Swapping side chains on a minibinder for a Brevundimonas host attachment protein

The starting design is a helical minibinder of 81 residues, set against a host attachment protein from Brevundimonas, or possibly one domain of it.

Target sequence: MPRKHRALFVLADGGRARFVERDPETRAFRTVREIDGAGSLAEVREERRRNPAVRSVQSATGASHTTGVEDPYRQAKAEFATGVAEAAVQALRSRGDHALILVAPARILGVLKDAIGATAPIADTLDRDLTKAPDIELERWLAPLERALNPVVPRP

Starting binder: DAELRREFERFLRAGMRFFRRVARRDRDREVRRLARHVAIAYRLELFRAGSTSPAEIRRLLRDLKEQFDEFVAWLEWRRRQ

Computed backbone of the complex, before any changes:
Amino acid sequence: MPRKHRALFVLADGGRARFVERDPETRAFRTVREIDGAGSLAEVREERRRNPAVRSVQSATGASHTTGVEDPYRQAKAEFATGVAEAAVQALRSRGDHALILVAPARILGVLKDAIGATAPIADTLDRDLTKAPDIELERWLAPLERALNPVVPRP
Amino acid sequence: DAELRREFERFLRAGMRFFRRVARRDRDREVRRLARHVAIAYRLELFRAGSTSPAEIRRLLRDLKEQFDEFVAWLEWRRRQ
């Protein structure tokens, strides 16, 4: 029998992340870590308000400007997601038999995948923002992903 | 023991390539889904190979080779249906 893997779930959006595992004693999913990027995003928002040149560029965009690539708020969200990815890889390394599963909106999944790269395997993903779901609500979303970690080859 | 670990890593890399190919190319959705998950299991063992003891490497090689043979037998059976 190959090694049985347990799931380490990373639930994320642009401003918060939760690391979730199934508790072996209670058998319920539990949030074991929370990471909040709201402070950093608030600081970027405040800086835009105080700096007229930055605000002017963002506000004065006519039809000829593309603001998404240069948007400090979007950059801060991407930097947050990169930090979450680094924490997730470290959490995976401290757990001998876990597999990493990412649950986030597609844009955030892309950033997380890029940041993790080849440093750790990503066992599965789900395109959904579950960061606000209480632990009790997670079973229906996470249990199918957990079951898939330990594939059983069907008999003919 | 260094030779055993090199054998283990070679087996894992080859298996991972095989199952990734099946996961991309097989016409059967269930075959593709299962192969994707088996490839991940190989990737996880490769991720941990540096910290896996020689005794556990021997056990895993035996178990994964058996699983590989079971998968191939199942795949051949599915294709005949």

Nothing here is measured at the bench: every structure and every change in binding is a computed prediction.

The binder sits on its second and third helices. On helix 2, Ile40, Leu44 and Phe47 cover a largely nonpolar patch that includes target Ala99, Pro121 and Ala123, while Arg36 forms a salt bridge with target Asp124. Binder Glu45 and Glu56 both pair with target Arg3. Helix 3 touches both ends of the target chain, Met1 and Pro2 as well as the proline-rich tail. Each round makes one or more swaps in the best binder so far, called the template.

Q: True or false: I40Y+W77F weakens predicted binding.

A: True, and the template stays. Binder Ile40 rests on target Ala123, and tyrosine also reaches Ile122. Binder position 77 meets target Pro156 with either ring. Elsewhere a salt bridge to target Arg155 appears, but binder Val38 and Trp74 lose contacts with the tail. This round alone cannot divide the blame between the swaps.

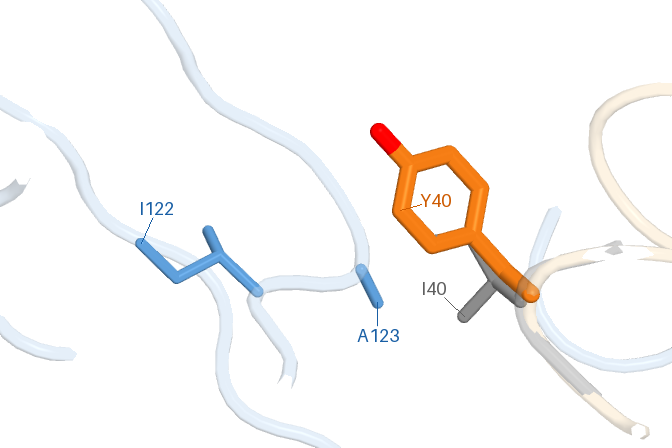
I40Y beside target Ile122 and Ala123, with the old side chain gray, the new one orange and target residues blue. Each close-up shows one of several predicted models, with close polar atoms joined by dashes; the text follows the consensus of the predictions, so the two can differ.

Q: So if I introduce E45D, does binding go down?

A: No, it is predicted to hold steady, and the swap is not kept. The shorter acid on helix 2 stops lying against target Arg3 but retains the salt bridge, which suggests that charge matters more than length here.

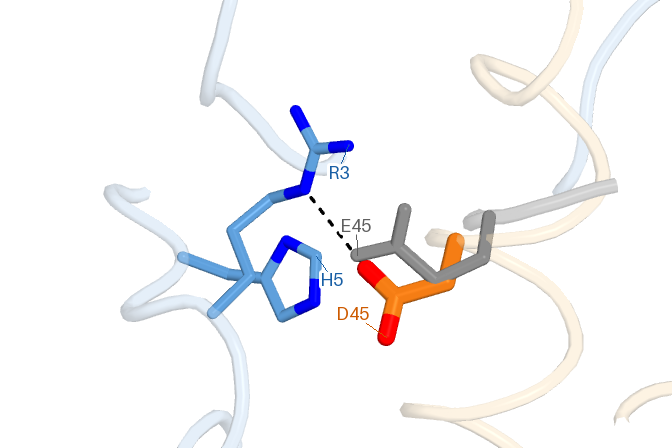
E45D with target Arg3 and His5.

Q: What would you expect I40Y alone to do to binding, if anything?

A: Probably weaken it, so the template keeps Ile40. The tyrosine extends beyond target Ala123 to Ala99, Pro121 and Ile122, yet binder Arg36 loses its salt bridge, and binder Val38 and Leu44 part from target Pro151 and Ala99, respectively. The bulky ring may make its contacts at its neighbors' expense.

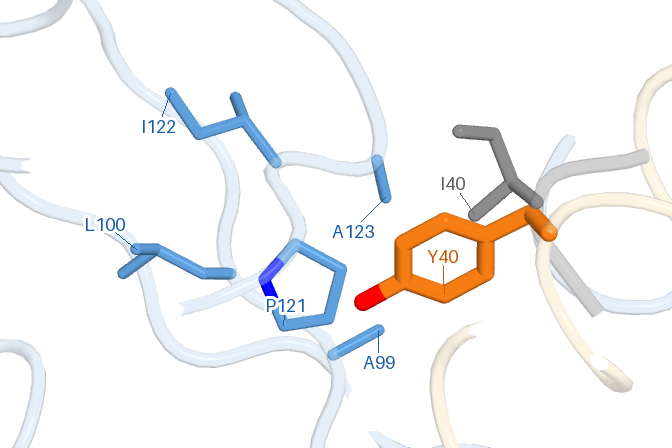
I40Y among target Ala99, Leu100, Pro121, Ile122 and Ala123.

Q: Compare the H37D variant with the template: which binds more tightly?

A: The variant, by prediction, and it becomes the template. On helix 2, aspartate stays against target Ala148 and Pro151, though it gives up histidine's hydrogen bond to the Ala148 backbone. Binder Arg43 gains a hydrogen bond to the backbone of target Ile122, and binder Thr52 gains one to target Arg3. The benefit may come from how the whole binder settles.

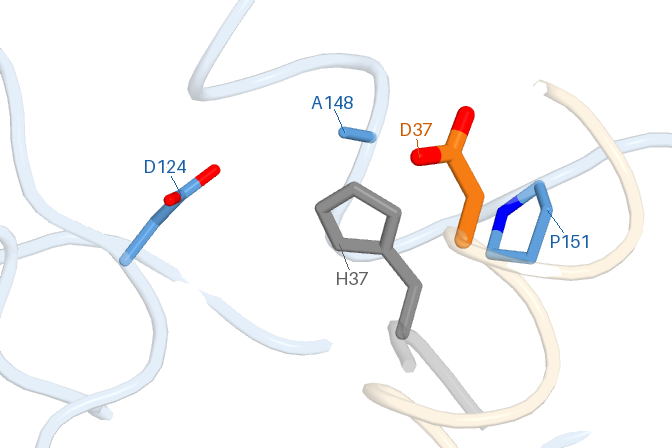
H37D with target Asp124, Ala148 and Pro151.

Q: Does the R36E+F47E variant gain or lose affinity compared with the template, and why?

A: It loses predicted affinity and is set aside. Binder Arg36 pairs with target Asp124, whereas Glu36 carries the same charge as that acid and finds no steady partner. Binder Phe47 covers target Ala120 and Pro121, whereas Glu47 only grazes the proline. Either change to helix 2 could account for the loss.

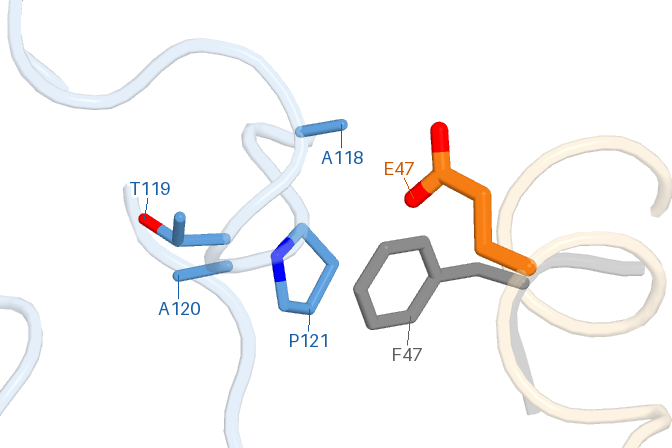
F47E with target Ala118, Thr119, Ala120 and Pro121.

Q: True or false: E45Q makes this a weaker binder.

A: True, it is predicted to be far weaker, so Glu45 stays. In this template the glutamate forms a salt bridge with target Arg3 and a hydrogen bond with target His5. Glutamine, about the same size but neutral, hardly meets either. Since aspartate is tolerated, the negative charge looks like the essential feature.

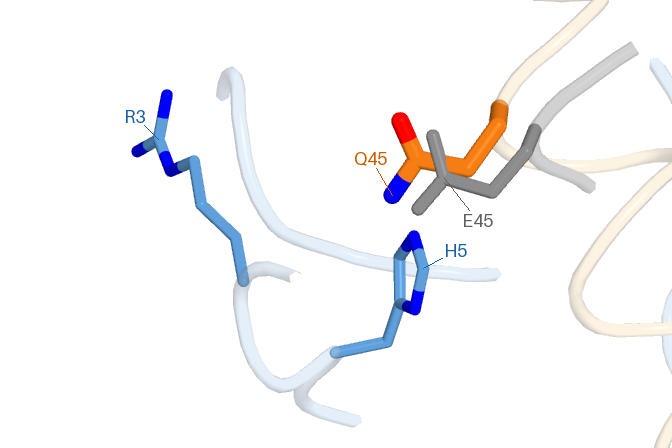
E45Q with target Arg3 and His5.

Q: So if I introduce I40Y now that the binder has Asp37, does binding go down?

A: Yes, predicted binding drops sharply, and the template is unchanged. With isoleucine the binder sits against target Ala123, but with tyrosine it cannot be placed reliably, so there are no new contacts to interpret. The result fits the idea that this spot has little room for a large ring.

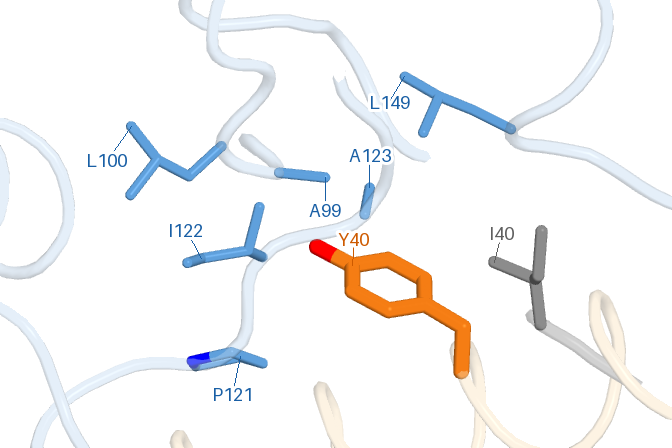
I40Y with target Ala99, Leu100, Pro121, Ile122, Ala123 and Leu149.

Q: What, if anything, should I expect D37E to do to binding strength?

A: Probably nothing, as the two are computed to be about level, and the template keeps Asp37. Both acids lean on target Ala148 and Pro151, so the site seems to accept the extra length.

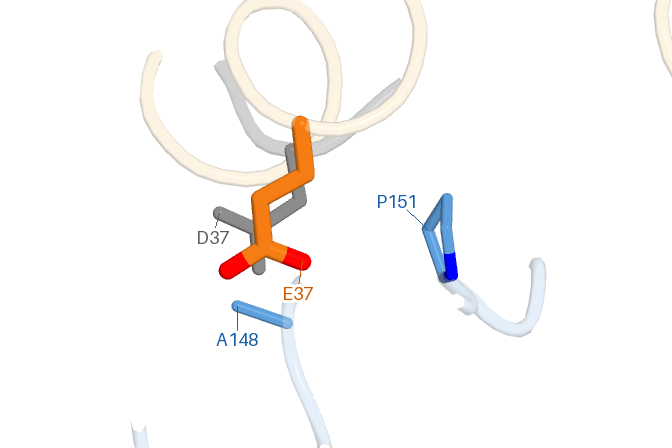
D37E with target Ala148 and Pro151.

Q: Set F47L beside the template: which holds the target more tightly?

A: Neither, since their predictions look equivalent, and Phe47 stays in the binder. Leucine keeps the contact with target Pro121 and loses the one with Ala120. A large aromatic ring appears unnecessary here.

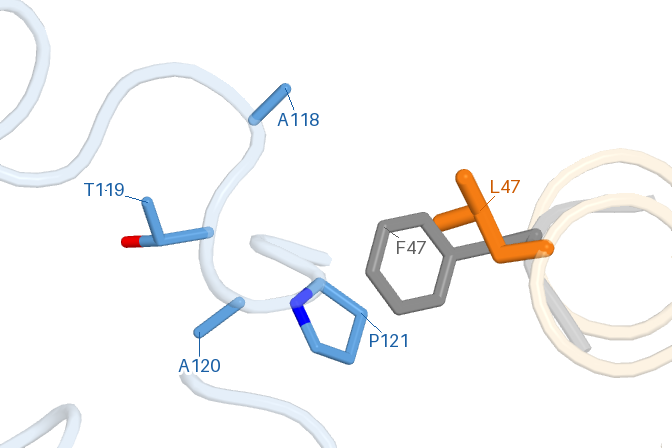
F47L with target Ala118, Thr119, Ala120 and Pro121.

Q: Can you explain whether W74Y gains or loses affinity?

A: It gains predicted affinity and joins the template. On helix 3, tyrosine lies against target Val153 and Pro154 just as tryptophan does, and aromatic rings generally pair well with proline. These unchanged partners do not explain the gain. New hydrogen bonds from binder Arg48 and Arg59 to the target backbone, at Asp97 and Met1, may contribute.

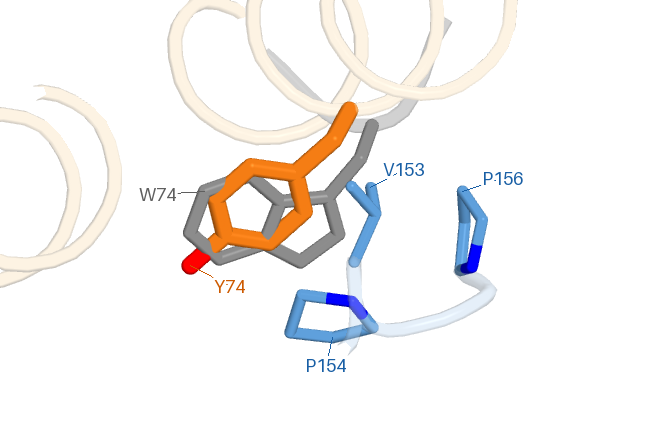
W74Y with target Val153, Pro154 and Pro156.

Q: True or false: E45D+F47H loosens the binder's hold on the target.

A: False, the predicted hold is stronger, and both swaps are carried forward. Binder Asp45 loses glutamate's close packing but preserves the salt bridge to target Arg3 and the hydrogen bond to target His5. Binder His47 touches only target Pro121, where phenylalanine also reaches Thr119 and Ala120. The contacts offer no clear reason for the gain. E45D alone is neutral on an earlier template, but neither swap is isolated on this one, so the credit goes to the pair.

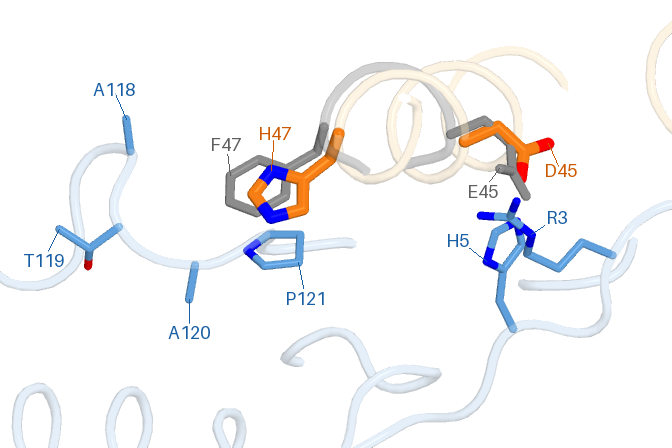
E45D+F47H with target Arg3, His5, Ala118, Thr119, Ala120 and Pro121.

Q: If I put in V38L, does binding fall?

A: No, modelled binding stays about level, and the template keeps valine. Either side chain reaches from helix 2 to target Pro151, and the larger one finds no additional partner.

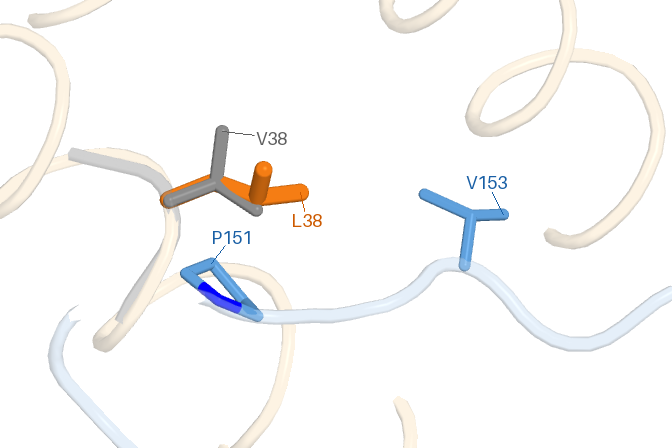
V38L with target Pro151 and Val153.

Q: Could you tell me what R48L is expected to do to binding?

A: Probably nothing, and it is not adopted. Binder Arg48, on helix 2, hydrogen-bonds to target His5 and to the target backbone at Gly96, Asp97 and His98. Leucine loses all these bonds while still touching target Arg3 and Asp97. However, arginine also puts a positive charge near that of target Arg3, so relief from repulsion may offset the loss.

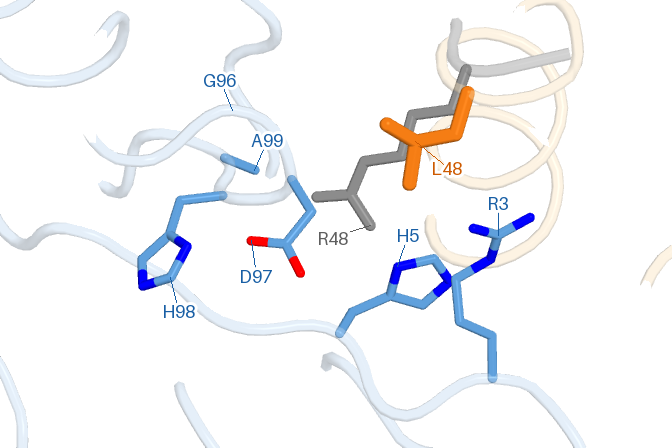
R48L with target Arg3, His5, Gly96, Asp97, His98 and Ala99.

Q: Between the R48S variant and the template, which is the tighter binder?

A: Neither is predicted to have the edge, so the template stands. Serine gives up arginine's hydrogen bonds and its packing, and merely brushes target Arg3. Together with the leucine result, this suggests that binder Arg48 adds little on balance, however well connected it looks.

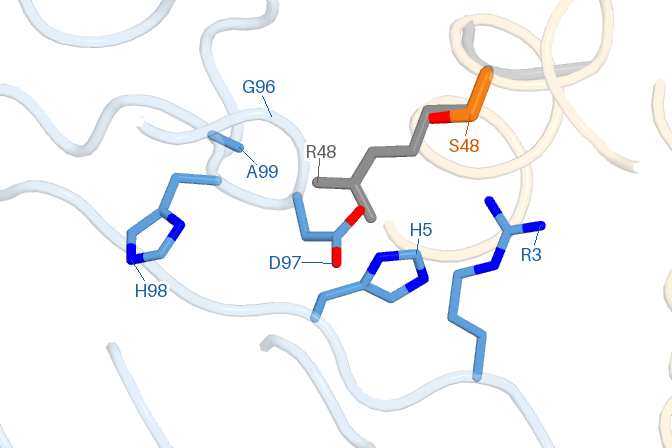
R48S with target Arg3, His5, Gly96, Asp97, His98 and Ala99.

Q: Does F8Y+D26S gain or lose affinity relative to the template?

A: Neither, as predicted affinity is conserved, and the swaps are left out. Binder position 8 is on helix 1 and position 26 is in a loop. Neither has a lasting contact with the target before or after, which probably explains the lack of effect.

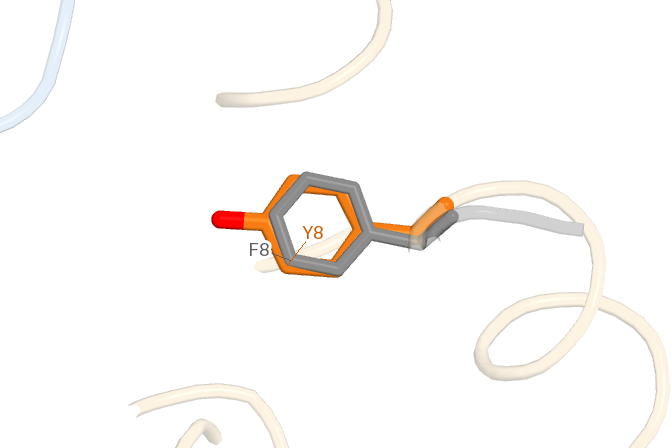
F8Y, with no target residue near enough to be drawn.

Q: True or false: D37I weakens binding to the target.

A: True, and by a large predicted margin, so the binder keeps Asp37. Aspartate rests on target Ala148 and Pro151, while the isoleucine variant yields no trustworthy arrangement of the complex. Histidine, aspartate and glutamate all fit here, so the trouble may be isoleucine's lack of polarity or its branching close to the backbone.

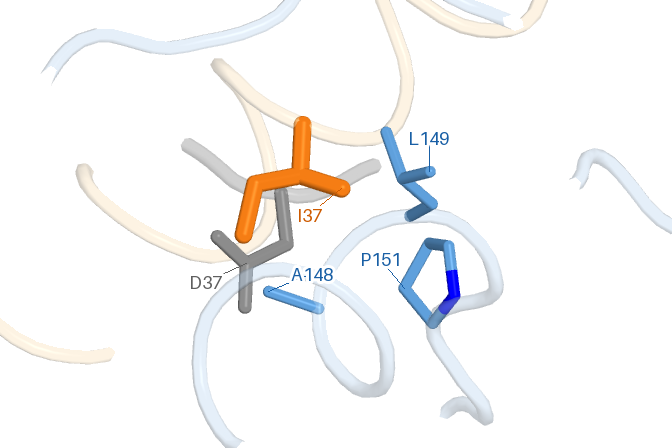
D37I with target Ala148, Leu149 and Pro151.

The best design overall carries H37D+E45D+F47H+W74Y. It is predicted to bind far better than the starting design, and its interface is modelled with confidence.

Final binder: DAELRREFERFLRAGMRFFRRVARRDRDREVRRLARDVAIAYRLDLHRAGSTSPAEIRRLLRDLKEQFDEFVAYLEWRRRQ

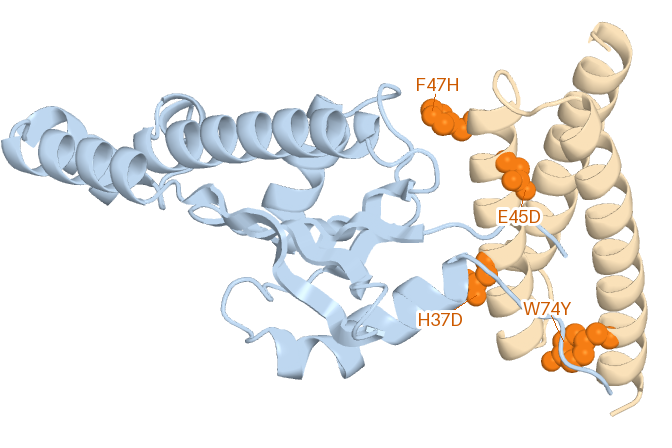
The whole final complex, with the target pale blue, the binder pale orange and the side chains that differ from the start as orange spheres.

Q: What does this target want from a binder?

A: The predictions favor an acid at binder position 45, facing target Arg3 and His5, and an acid of either length at binder position 37, beside target Ala148 and Pro151. They prefer isoleucine to tyrosine at binder position 40, over target Ala123, and tyrosine to tryptophan at binder position 74, against the target's tail. Binder position 47 accepts phenylalanine or leucine on target Pro121, and histidine does well there together with Asp45. Binder positions 38 and 48 tolerate the swaps tried. Binder Leu44, Glu56, Leu60 and Asp63 also line the interface, but their preferences are untested.

The predictions argue against a neutral amide at binder position 45, isoleucine at 37 and tyrosine at 40, and against acids at 36 and 47 together, which cost the salt bridge to target Asp124 and the cover on target Pro121.